The target is small ribosomal subunit protein uS17 from Atribacterota: MADRKRFTGEIISNKMDKTVLVRVTRISEHPFYKKKMKKSKKYKAHDEAGICEIGDRVIIEETKPLSKTVRWRVVDVTLKAKVKGGEDIDSTENNA

The starting binder is an antibody Fv: VH: EVQLVQSGAEVKKPGESLKISCKGSGYTFTSYSMHWVRQAPGQRLEWMGSISTKYGSPAYNQKFKDRFVFSLDTSVSTAYLQISSLKAEDTAVYYCARNRYGSLDYWGQGTTVTVSS VL: DIQMTQSPSSVSASVGDRVTITCSASQGVKNALNWYQQKPGKAPKLLIYHADDLESGVPSRFSGSGSGTDFTLTISSLQPEDFATYYCQYTWDYLSTFGGGTKLEIK

Predicted starting complex, target first:
């Protein structure tokens, strides 16, 4: 079997039916300035078991498209959030 | 009660193959990935890789990509480790372990493999 | 690749002593670090998960602390049955790594 791409990221929304939004953060180096830059991307991933909670750290794996925008699946949870059933954290953080 | 029961000890010659089984019971087998861990005599634990029991999708430590194959038979809640072209350096205890949210909370008893001329 | 440095490699201590074992990661892993105990001839046993959560059935003299890169396992009052080798394990990305182990000997 050809290797499927895998990313590790954080669940930032689970409001959709069996679909979670995963934020994957990576560090890249600007090819001209040689400066480290932090970049994040959001991926829609299928959560077949429906067990992912906001703040969980998960492994997502590339899969054949399940819809126009869902091309990833959750294959494992590597760290459970300390706060269960938390608010959607995809939005801009608002204190108070 | 969660249990992982592995197949018995193996004594093999170089060049032979073997297949270790790991049968899970007391839980929903497809809800937790299965990990494989090797320990050569007197050595540290060495993570070999994992397999998604839901999708049958393995991931290998690069050291173990060549001769080591993870597989499943979910109808009998069993994970397998197949090692081909055995070498003396494959002499070790091989463990399966259930991964629950990033920790290996239940371990098989280990399968001792001895490869000698 | 995340490298784990576990220290000390061995320690000899008396019953009743406080023992600390450390594990350092080459990059931050938040709470994604576990501790295991392994006695000779036996499979490892999970002690602490997510850096500081005590596994069910593990005596309260065991505790974990730390976050990010530096982690500590503490045994507050060493007992004879604590003779074992201890391993840390990180699980930050889809690959996992064990520390080199700490052999604890009881005098």
């Amino acid at each position: 079997m050809a290797d499927r791409k895998r990313f590790t990221g954080e669940i930032i929304s689970n409001k959709m039916d069996k679909t979670v939004l995963v934020r994957v953060t990576r560090i890249s180096e600007h090819p001209f300035y040689k400066k480290k830059m932090k970049k994040s991307k959001k991926y829609k991933a299928h959560d077949e078991a429906g067990i992912c909670e906001i703040g969980d750290r998960v492994i997502i794996e590339e899969t054949k498209p399940l819809s126009k925008t869902v091309r990833w699946r959750v294959v494992d949870v590597t760290l459970k959030a300390k706060v269960k059933g938390g608010e959607d954290i995809d939005s801009t953080e608002n204190n108070a | 009660e969660v249990q992982l029961v592995q197949s018995g000890a193996e004594v093999k010659k170089p060049g032979e193959s073997l297949k270790i089984s790991c049968k899970g019971s007391g839980y929903t087998f497809t809800s937790y990935s299965m990990h494989w861990v090797r320990q050569a005599p007197g050595q540290r634990l060495e993570w070999m890789g994992s397999i998604s029991t839901k999708y049958g999708s393995p991931a290998y430590n690069q050291k173990f990509k060549d001769r080591f194959v993870f597989s499943l038979d979910t109808s009998v809640s069993t994970a397998y480790l197949q090692i081909s072209s055995l070498k003396a350096e494959d002499t070790a205890v091989y463990y399966c372990a259930r991964n629950r949210y990033g920790s290996l909370d239940y371990w098989g008893q280990g399968t001792t493999v001895t490869v000698s001329s | 690749d995340i490298q784990m440095t576990q220290s000390p490699s061995s320690v000899s201590a008396s019953v009743g002593d406080r023992v600390t074992i450390t594990c350092s990661a080459s990059q931050g892993v938040k709470n994604a670090l576990n501790w295991y105990q392994q006695k000779p001839g036996k499979a490892p046993k999970l002690l602490i998960y997510h850096a500081d959560d005590l596994e069910s059935g593990v005596p309260s003299r065991f505790s974990g602390s730390g976050s990010g890169t530096d982690f500590t396992l503490t045994i507050s009052s060493l007992q004879p049955e604590d003779f074992a080798t201890y391993y840390c394990q990180y699980t930050w990305d889809y690959l996992s790594t064990f520390g080199g182990g700490t052999k604890l000997e009881i005098k």

Binder residues are marked HC (heavy chain) or LC (light chain) and numbered sequentially along each chain, while unmarked residues belong to the target. All structures and binding outcomes here are computed, not measured.

The site spans strands carrying R6, T8, R57, I59, E61 and R73 through L79, with loop residues including E48, K80 and K82. It mixes charges with hydrophobic patches: HC S33 hydrogen-bonds to D76, for example, while HC Y55 lies against R73 and V75. Each trial alters the parent sequence, meaning the best design so far.

Trial 1 combines HC G102→L and LC T91→N. The predicted effect on binding is a large reduction. HC G102 makes a backbone hydrogen bond with V77, and LC T91 grazes T78. Leucine may crowd that close backbone approach, but the variant has no reliable pose to confirm this.

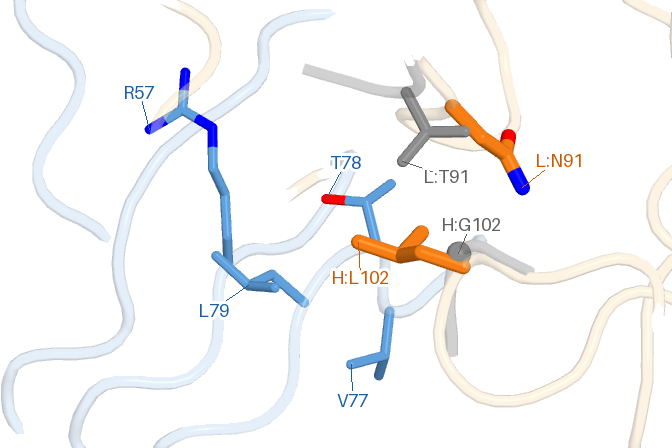
HC G102→L and LC T91→N are overlaid on the parent pose near V77 and T78, with old side chains gray, new ones orange and target residues blue. These views use one predicted model apiece and draw its polar contacts as dashes; a bond that most other predictions lack is treated as absent in the text.

Trial 2 makes HC S57→Q, HC N99→L and LC N31→I. In summary, this is a large predicted setback. In the parent, HC S57 hydrogen-bonds to R6 and E61, HC N99 bonds to D76, and LC N31 touches L79. The variant cannot be placed confidently, and no single substitution can be blamed.

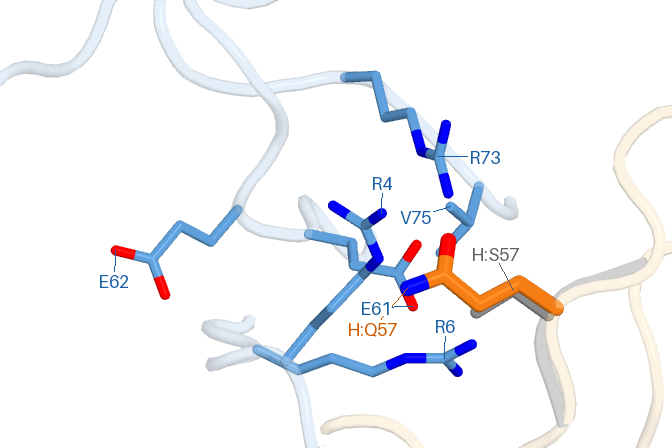
HC S57→Q is overlaid on the parent pose near R6 and E61.

Trial 3 introduces HC Y101→F, LC D53→Y and LC Y94→L. The computed verdict is improved binding. HC F101 still meets V77 and K80 without the hydroxyl, and LC Y53 replaces a salt bridge to K82 with packing. LC L94 fits against R6, T8 and I59, giving up a backbone hydrogen bond to T8. Nearby, LC D93 gains a bond to T8 and LC T91 settles against T78, although LC W92 loses its bond to R57. Better nonpolar fit may explain the gain. All three substitutions enter the parent sequence.

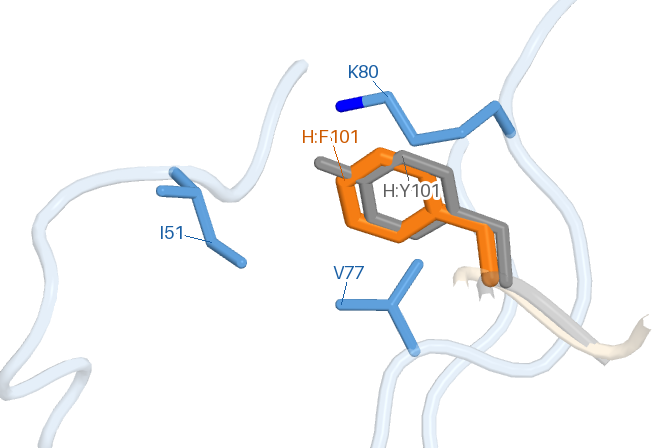
HC Y101→F is shown with I51, V77 and K80.

Trial 4 tests HC A59→H, HC F101→L and LC Y53→T. The variant is expected to bind far less tightly than the parent sequence. It removes the rings lying against V77, K80 and K82 and adds bulk beside R6. Either change could hurt, but no dependable pose emerges.

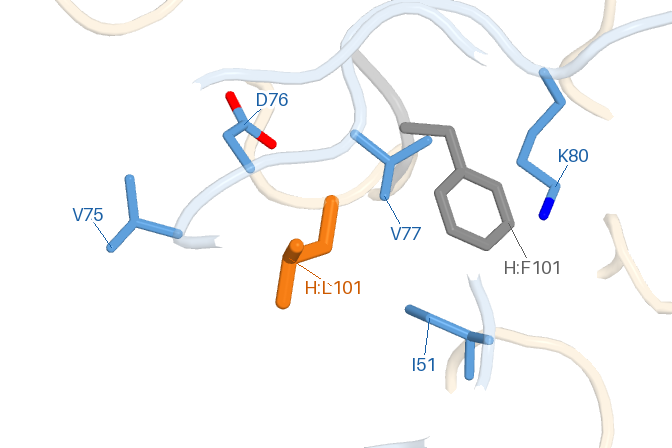
HC F101→L is shown with V77 and K80.

Trial 5 pairs HC F101→Y with LC D93→Q. The modelled effect on binding is a large reduction. LC D93 hydrogen-bonds to T8 and forms a salt bridge with R57, which neutral glutamine cannot reproduce. With the pose uncertain, that loss cannot be separated from restoring the hydroxyl near V77.

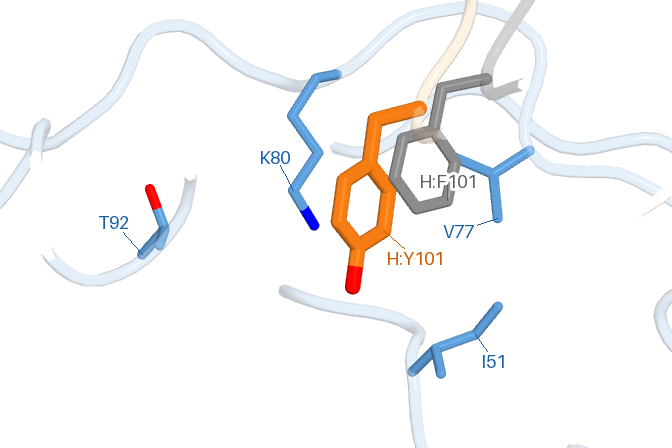
HC F101→Y is shown with I51, V77 and K80.

Trial 6 makes LC N31→Y and LC T91→A. In summary, the prediction is an improvement. LC Y31 keeps contact with L79 and K82 and adds hydrogen bonds to the backbone of K80 and K82, while LC A91 eases away from T78. LC H50 gains a backbone hydrogen bond to K82, and LC W92 regains its bond to R57 and meets L79. Tyrosine's longer reach plausibly secures the target loop, though neither substitution is tested alone. Both are carried forward.

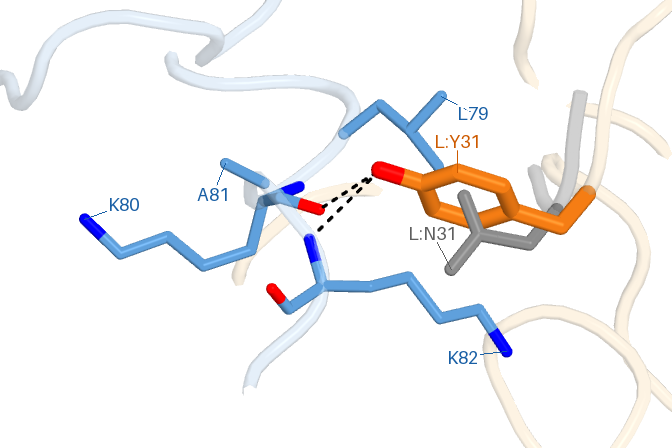
LC N31→Y is shown with L79, K80, A81 and K82.

Trial 7 combines HC K54→Y, HC F101→Y and LC Y31→N. The predicted verdict is greatly reduced binding. The variant removes a positive charge beside E48, restores the hydroxyl near V77 and shortens the side chain that reaches the loop backbone. Its own contacts are unresolved.

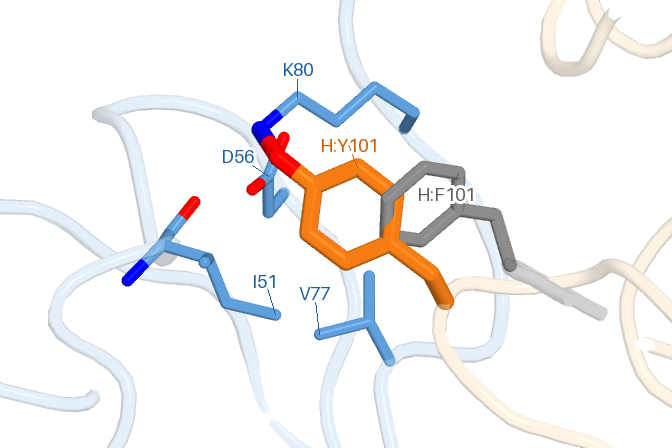
HC F101→Y is shown with D56, V77 and K80.

Trial 8 introduces HC Y55→E, HC F101→V and LC A91→W. This variant is expected to bind much less tightly. Aromatic surfaces facing V75 and V77 disappear, and a bulky ring arrives beside T78. Lost packing and crowding are both plausible, with no trustworthy pose to distinguish them.

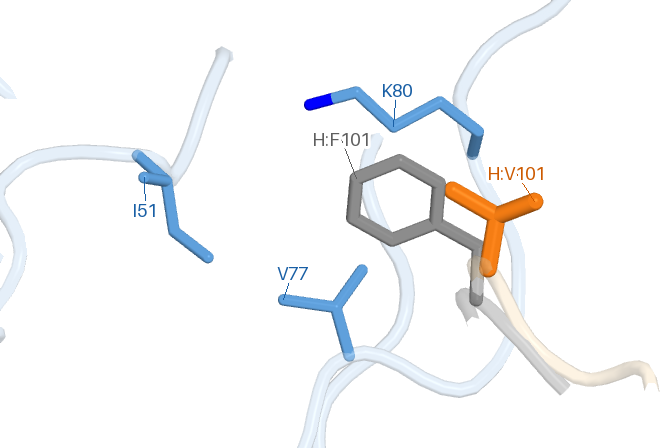
HC F101→V is overlaid on the parent pose near V77 and K80.

Trial 9 tests LC Y31→N and LC L94→Y. The computed effect, judged against the parent sequence, is a large reduction in binding. LC N31 retains only L79, and LC H50 loses its hold on K80 and K82. LC Y94 touches R6 and I59 but misses F7 and T8, which leucine reaches. A new salt bridge from HC K65 to D3 apparently cannot compensate.

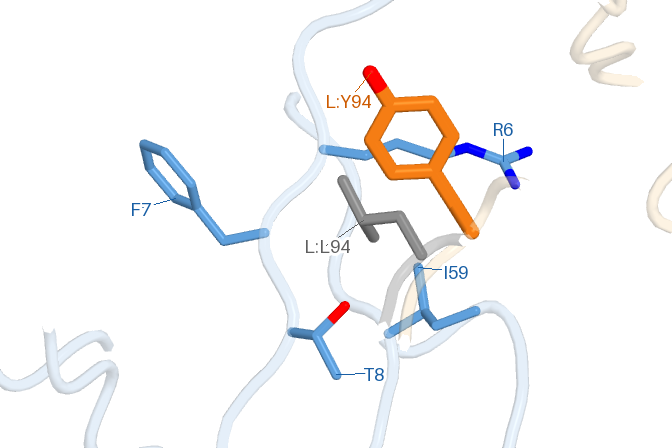
LC L94→Y is shown with R6, F7, T8 and I59.

Trial 10 pairs HC F101→R with LC Y31→N. In summary, this is a major predicted setback. Arginine brings positive charge to where phenylalanine meets V77 and K80, probably a poor match, and asparagine lacks tyrosine's reach toward the loop. No convincing pose is found.

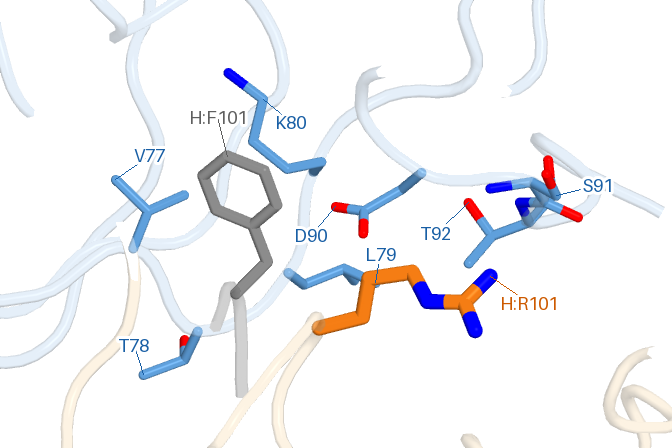
HC F101→R is shown with V77, L79 and K80.

Trial 11 makes HC S57→M and LC H50→S. The modelled verdict is sharply reduced binding. Methionine rests against R6 and V75 but forfeits serine's hydrogen bonds to R6 and E61. LC S50 keeps the backbone bond to K82 while losing histidine's packing against L79 and K80. The added hydrophobic contact seems a poor exchange for these losses.

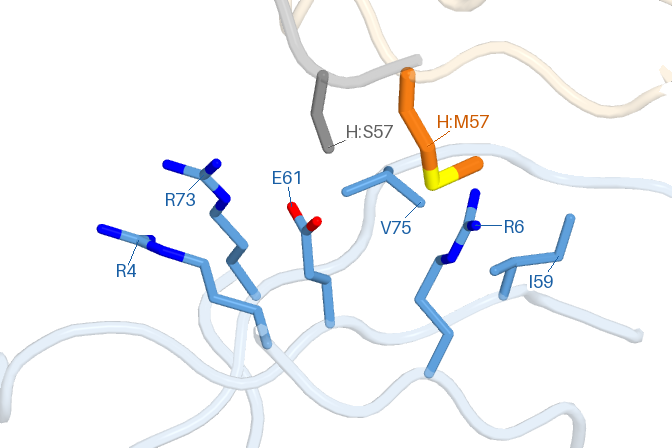
HC S57→M is shown with R6, E61 and V75.

Trial 12 combines HC S33→R, HC Y55→F and HC S57→T. The variant is predicted to bind far less tightly. Arginine might seem suited to D76, but it could be too long for a spot where serine already reaches. The subtler substitutions could disturb contacts around R73 and E61, and the uncertain pose leaves the cause open.

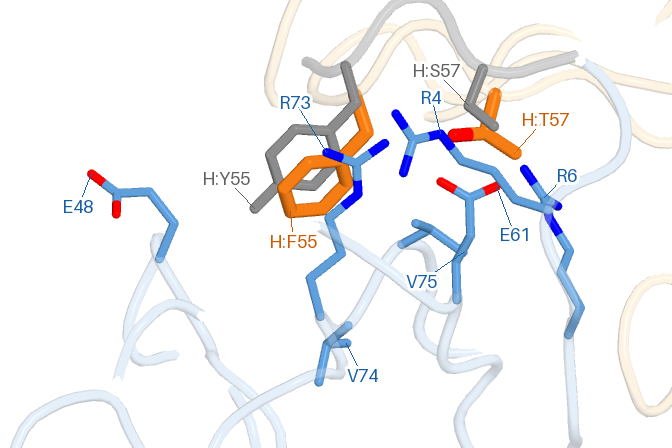
HC Y55→F and HC S57→T are overlaid on the parent pose near R6, E61, R73 and V75.

Trial 13 tests HC F101→Y and LC Y31→N. The predicted effect on binding is a reduction. HC Y101 keeps V77 and K80, but the pose shifts, and LC positions 31, 50, 52 and 53 all release K82. Trials 7 and 10 each differ from this variant at one position and fare worse, suggesting that HC Y54 and HC R101 are each harmful in this background.

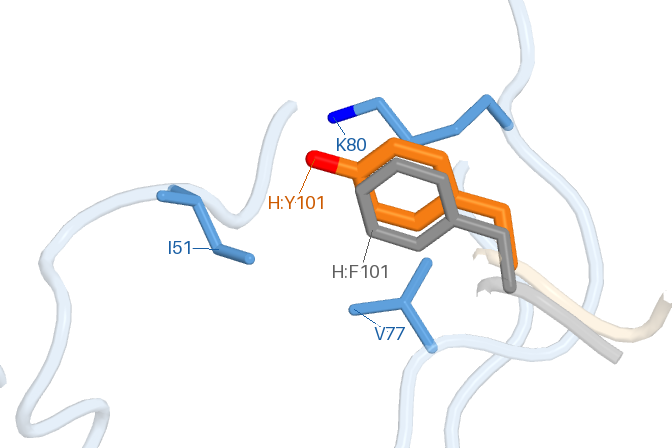
HC F101→Y is shown with I51, V77 and K80.

Trial 14 introduces LC A91→H and LC W92→Q. In summary, this is a computed setback. Histidine, like alanine, only brushes T78. Glutamine stays against R57 but loses tryptophan's backbone bond there and its contact with L79, so a broad ring may be needed to span them. The pose also shifts, breaking the bond between HC G102 and V77.

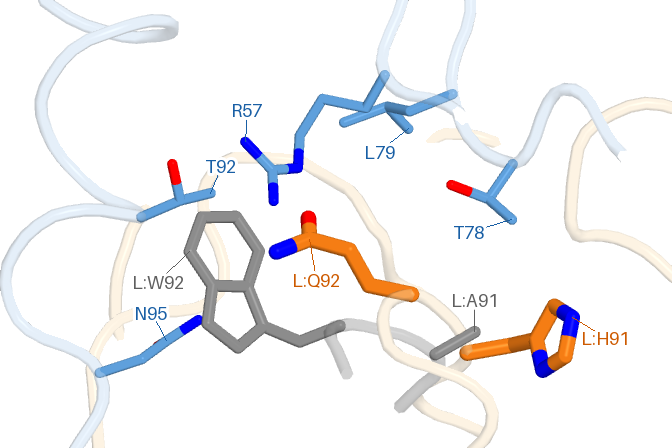
LC A91→H and LC W92→Q are shown with R57, T78 and L79.

Trial 15 pairs LC Y53→N with LC W92→G. The predicted verdict is much weaker binding. The substitutions remove rings that cover K82, R57 and L79. Lost packing is a likely cause, although the variant cannot be positioned reliably.

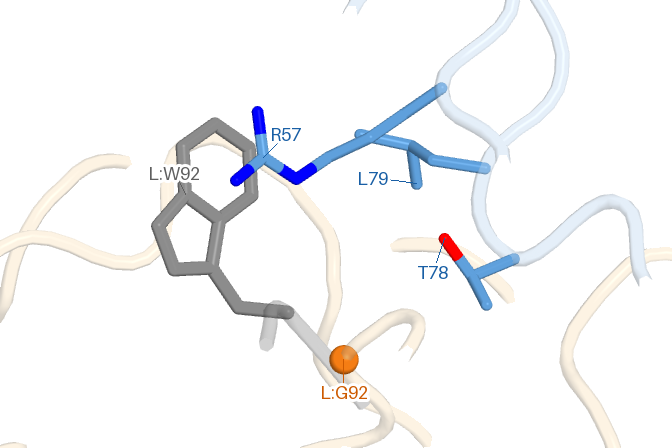
LC W92→G is overlaid on the parent pose near R57 and L79.

Trial 16 makes HC N99→T and LC V29→I. The variant is expected to bind more tightly than the parent sequence. Threonine only skims D76, where asparagine forms a hydrogen bond, and LC position 29 has no steady target contact in either form. HC K54 also leaves E48, and HC G102 loses its bond to V77. The contacts do not explain this gain. Both substitutions are kept.

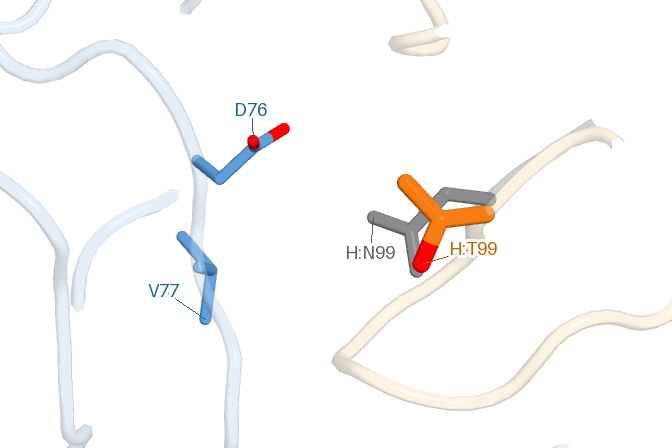
HC N99→T is shown with D76 and V77.

The best design overall is this last variant: VH: EVQLVQSGAEVKKPGESLKISCKGSGYTFTSYSMHWVRQAPGQRLEWMGSISTKYGSPAYNQKFKDRFVFSLDTSVSTAYLQISSLKAEDTAVYYCARTRFGSLDYWGQGTTVTVSS VL: DIQMTQSPSSVSASVGDRVTITCSASQGIKYALNWYQQKPGKAPKLLIYHADYLESGVPSRFSGSGSGTDFTLTISSLQPEDFATYYCQYAWDLLSTFGGGTKLEIK

It carries HC N99→T and HC Y101→F, with LC V29→I, LC N31→Y, LC D53→Y, LC T91→A and LC Y94→L. Its predicted binding is far better than that of the starting design, and its modelled interface is moderately confident.

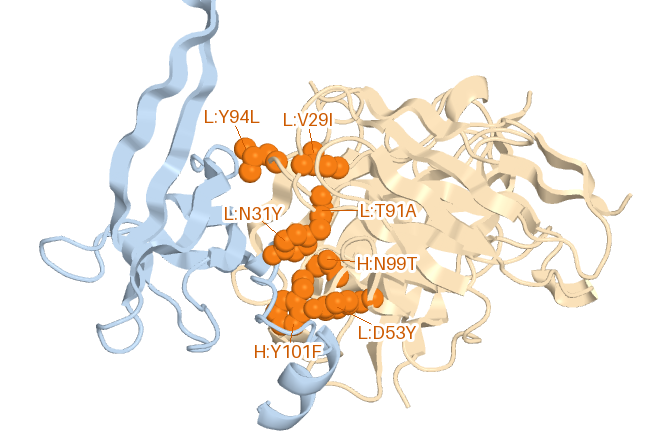
The final complex shows the target in pale blue and the binder in pale orange, with substituted side chains as orange spheres.

For this target, the predictions favor aromatic side chains along V77 through K82: HC F101 against V77 and K80, LC Y31 reaching the loop backbone, LC H50 against L79 and K80, and LC Y53 against K82, with acidic LC D52 supplying a salt bridge. Across the strands, they favor broad rings at LC W92 and HC Y55, an aliphatic LC L94 beside T8 and I59, and small hydrogen-bonding residues at HC S33 and HC S57. They disfavor shrinking those rings, enlarging those serines or HC G102, and placing positive charge at HC position 101. Because the substitutions are tested in groups, these preferences are firmer as a pattern than at any single position.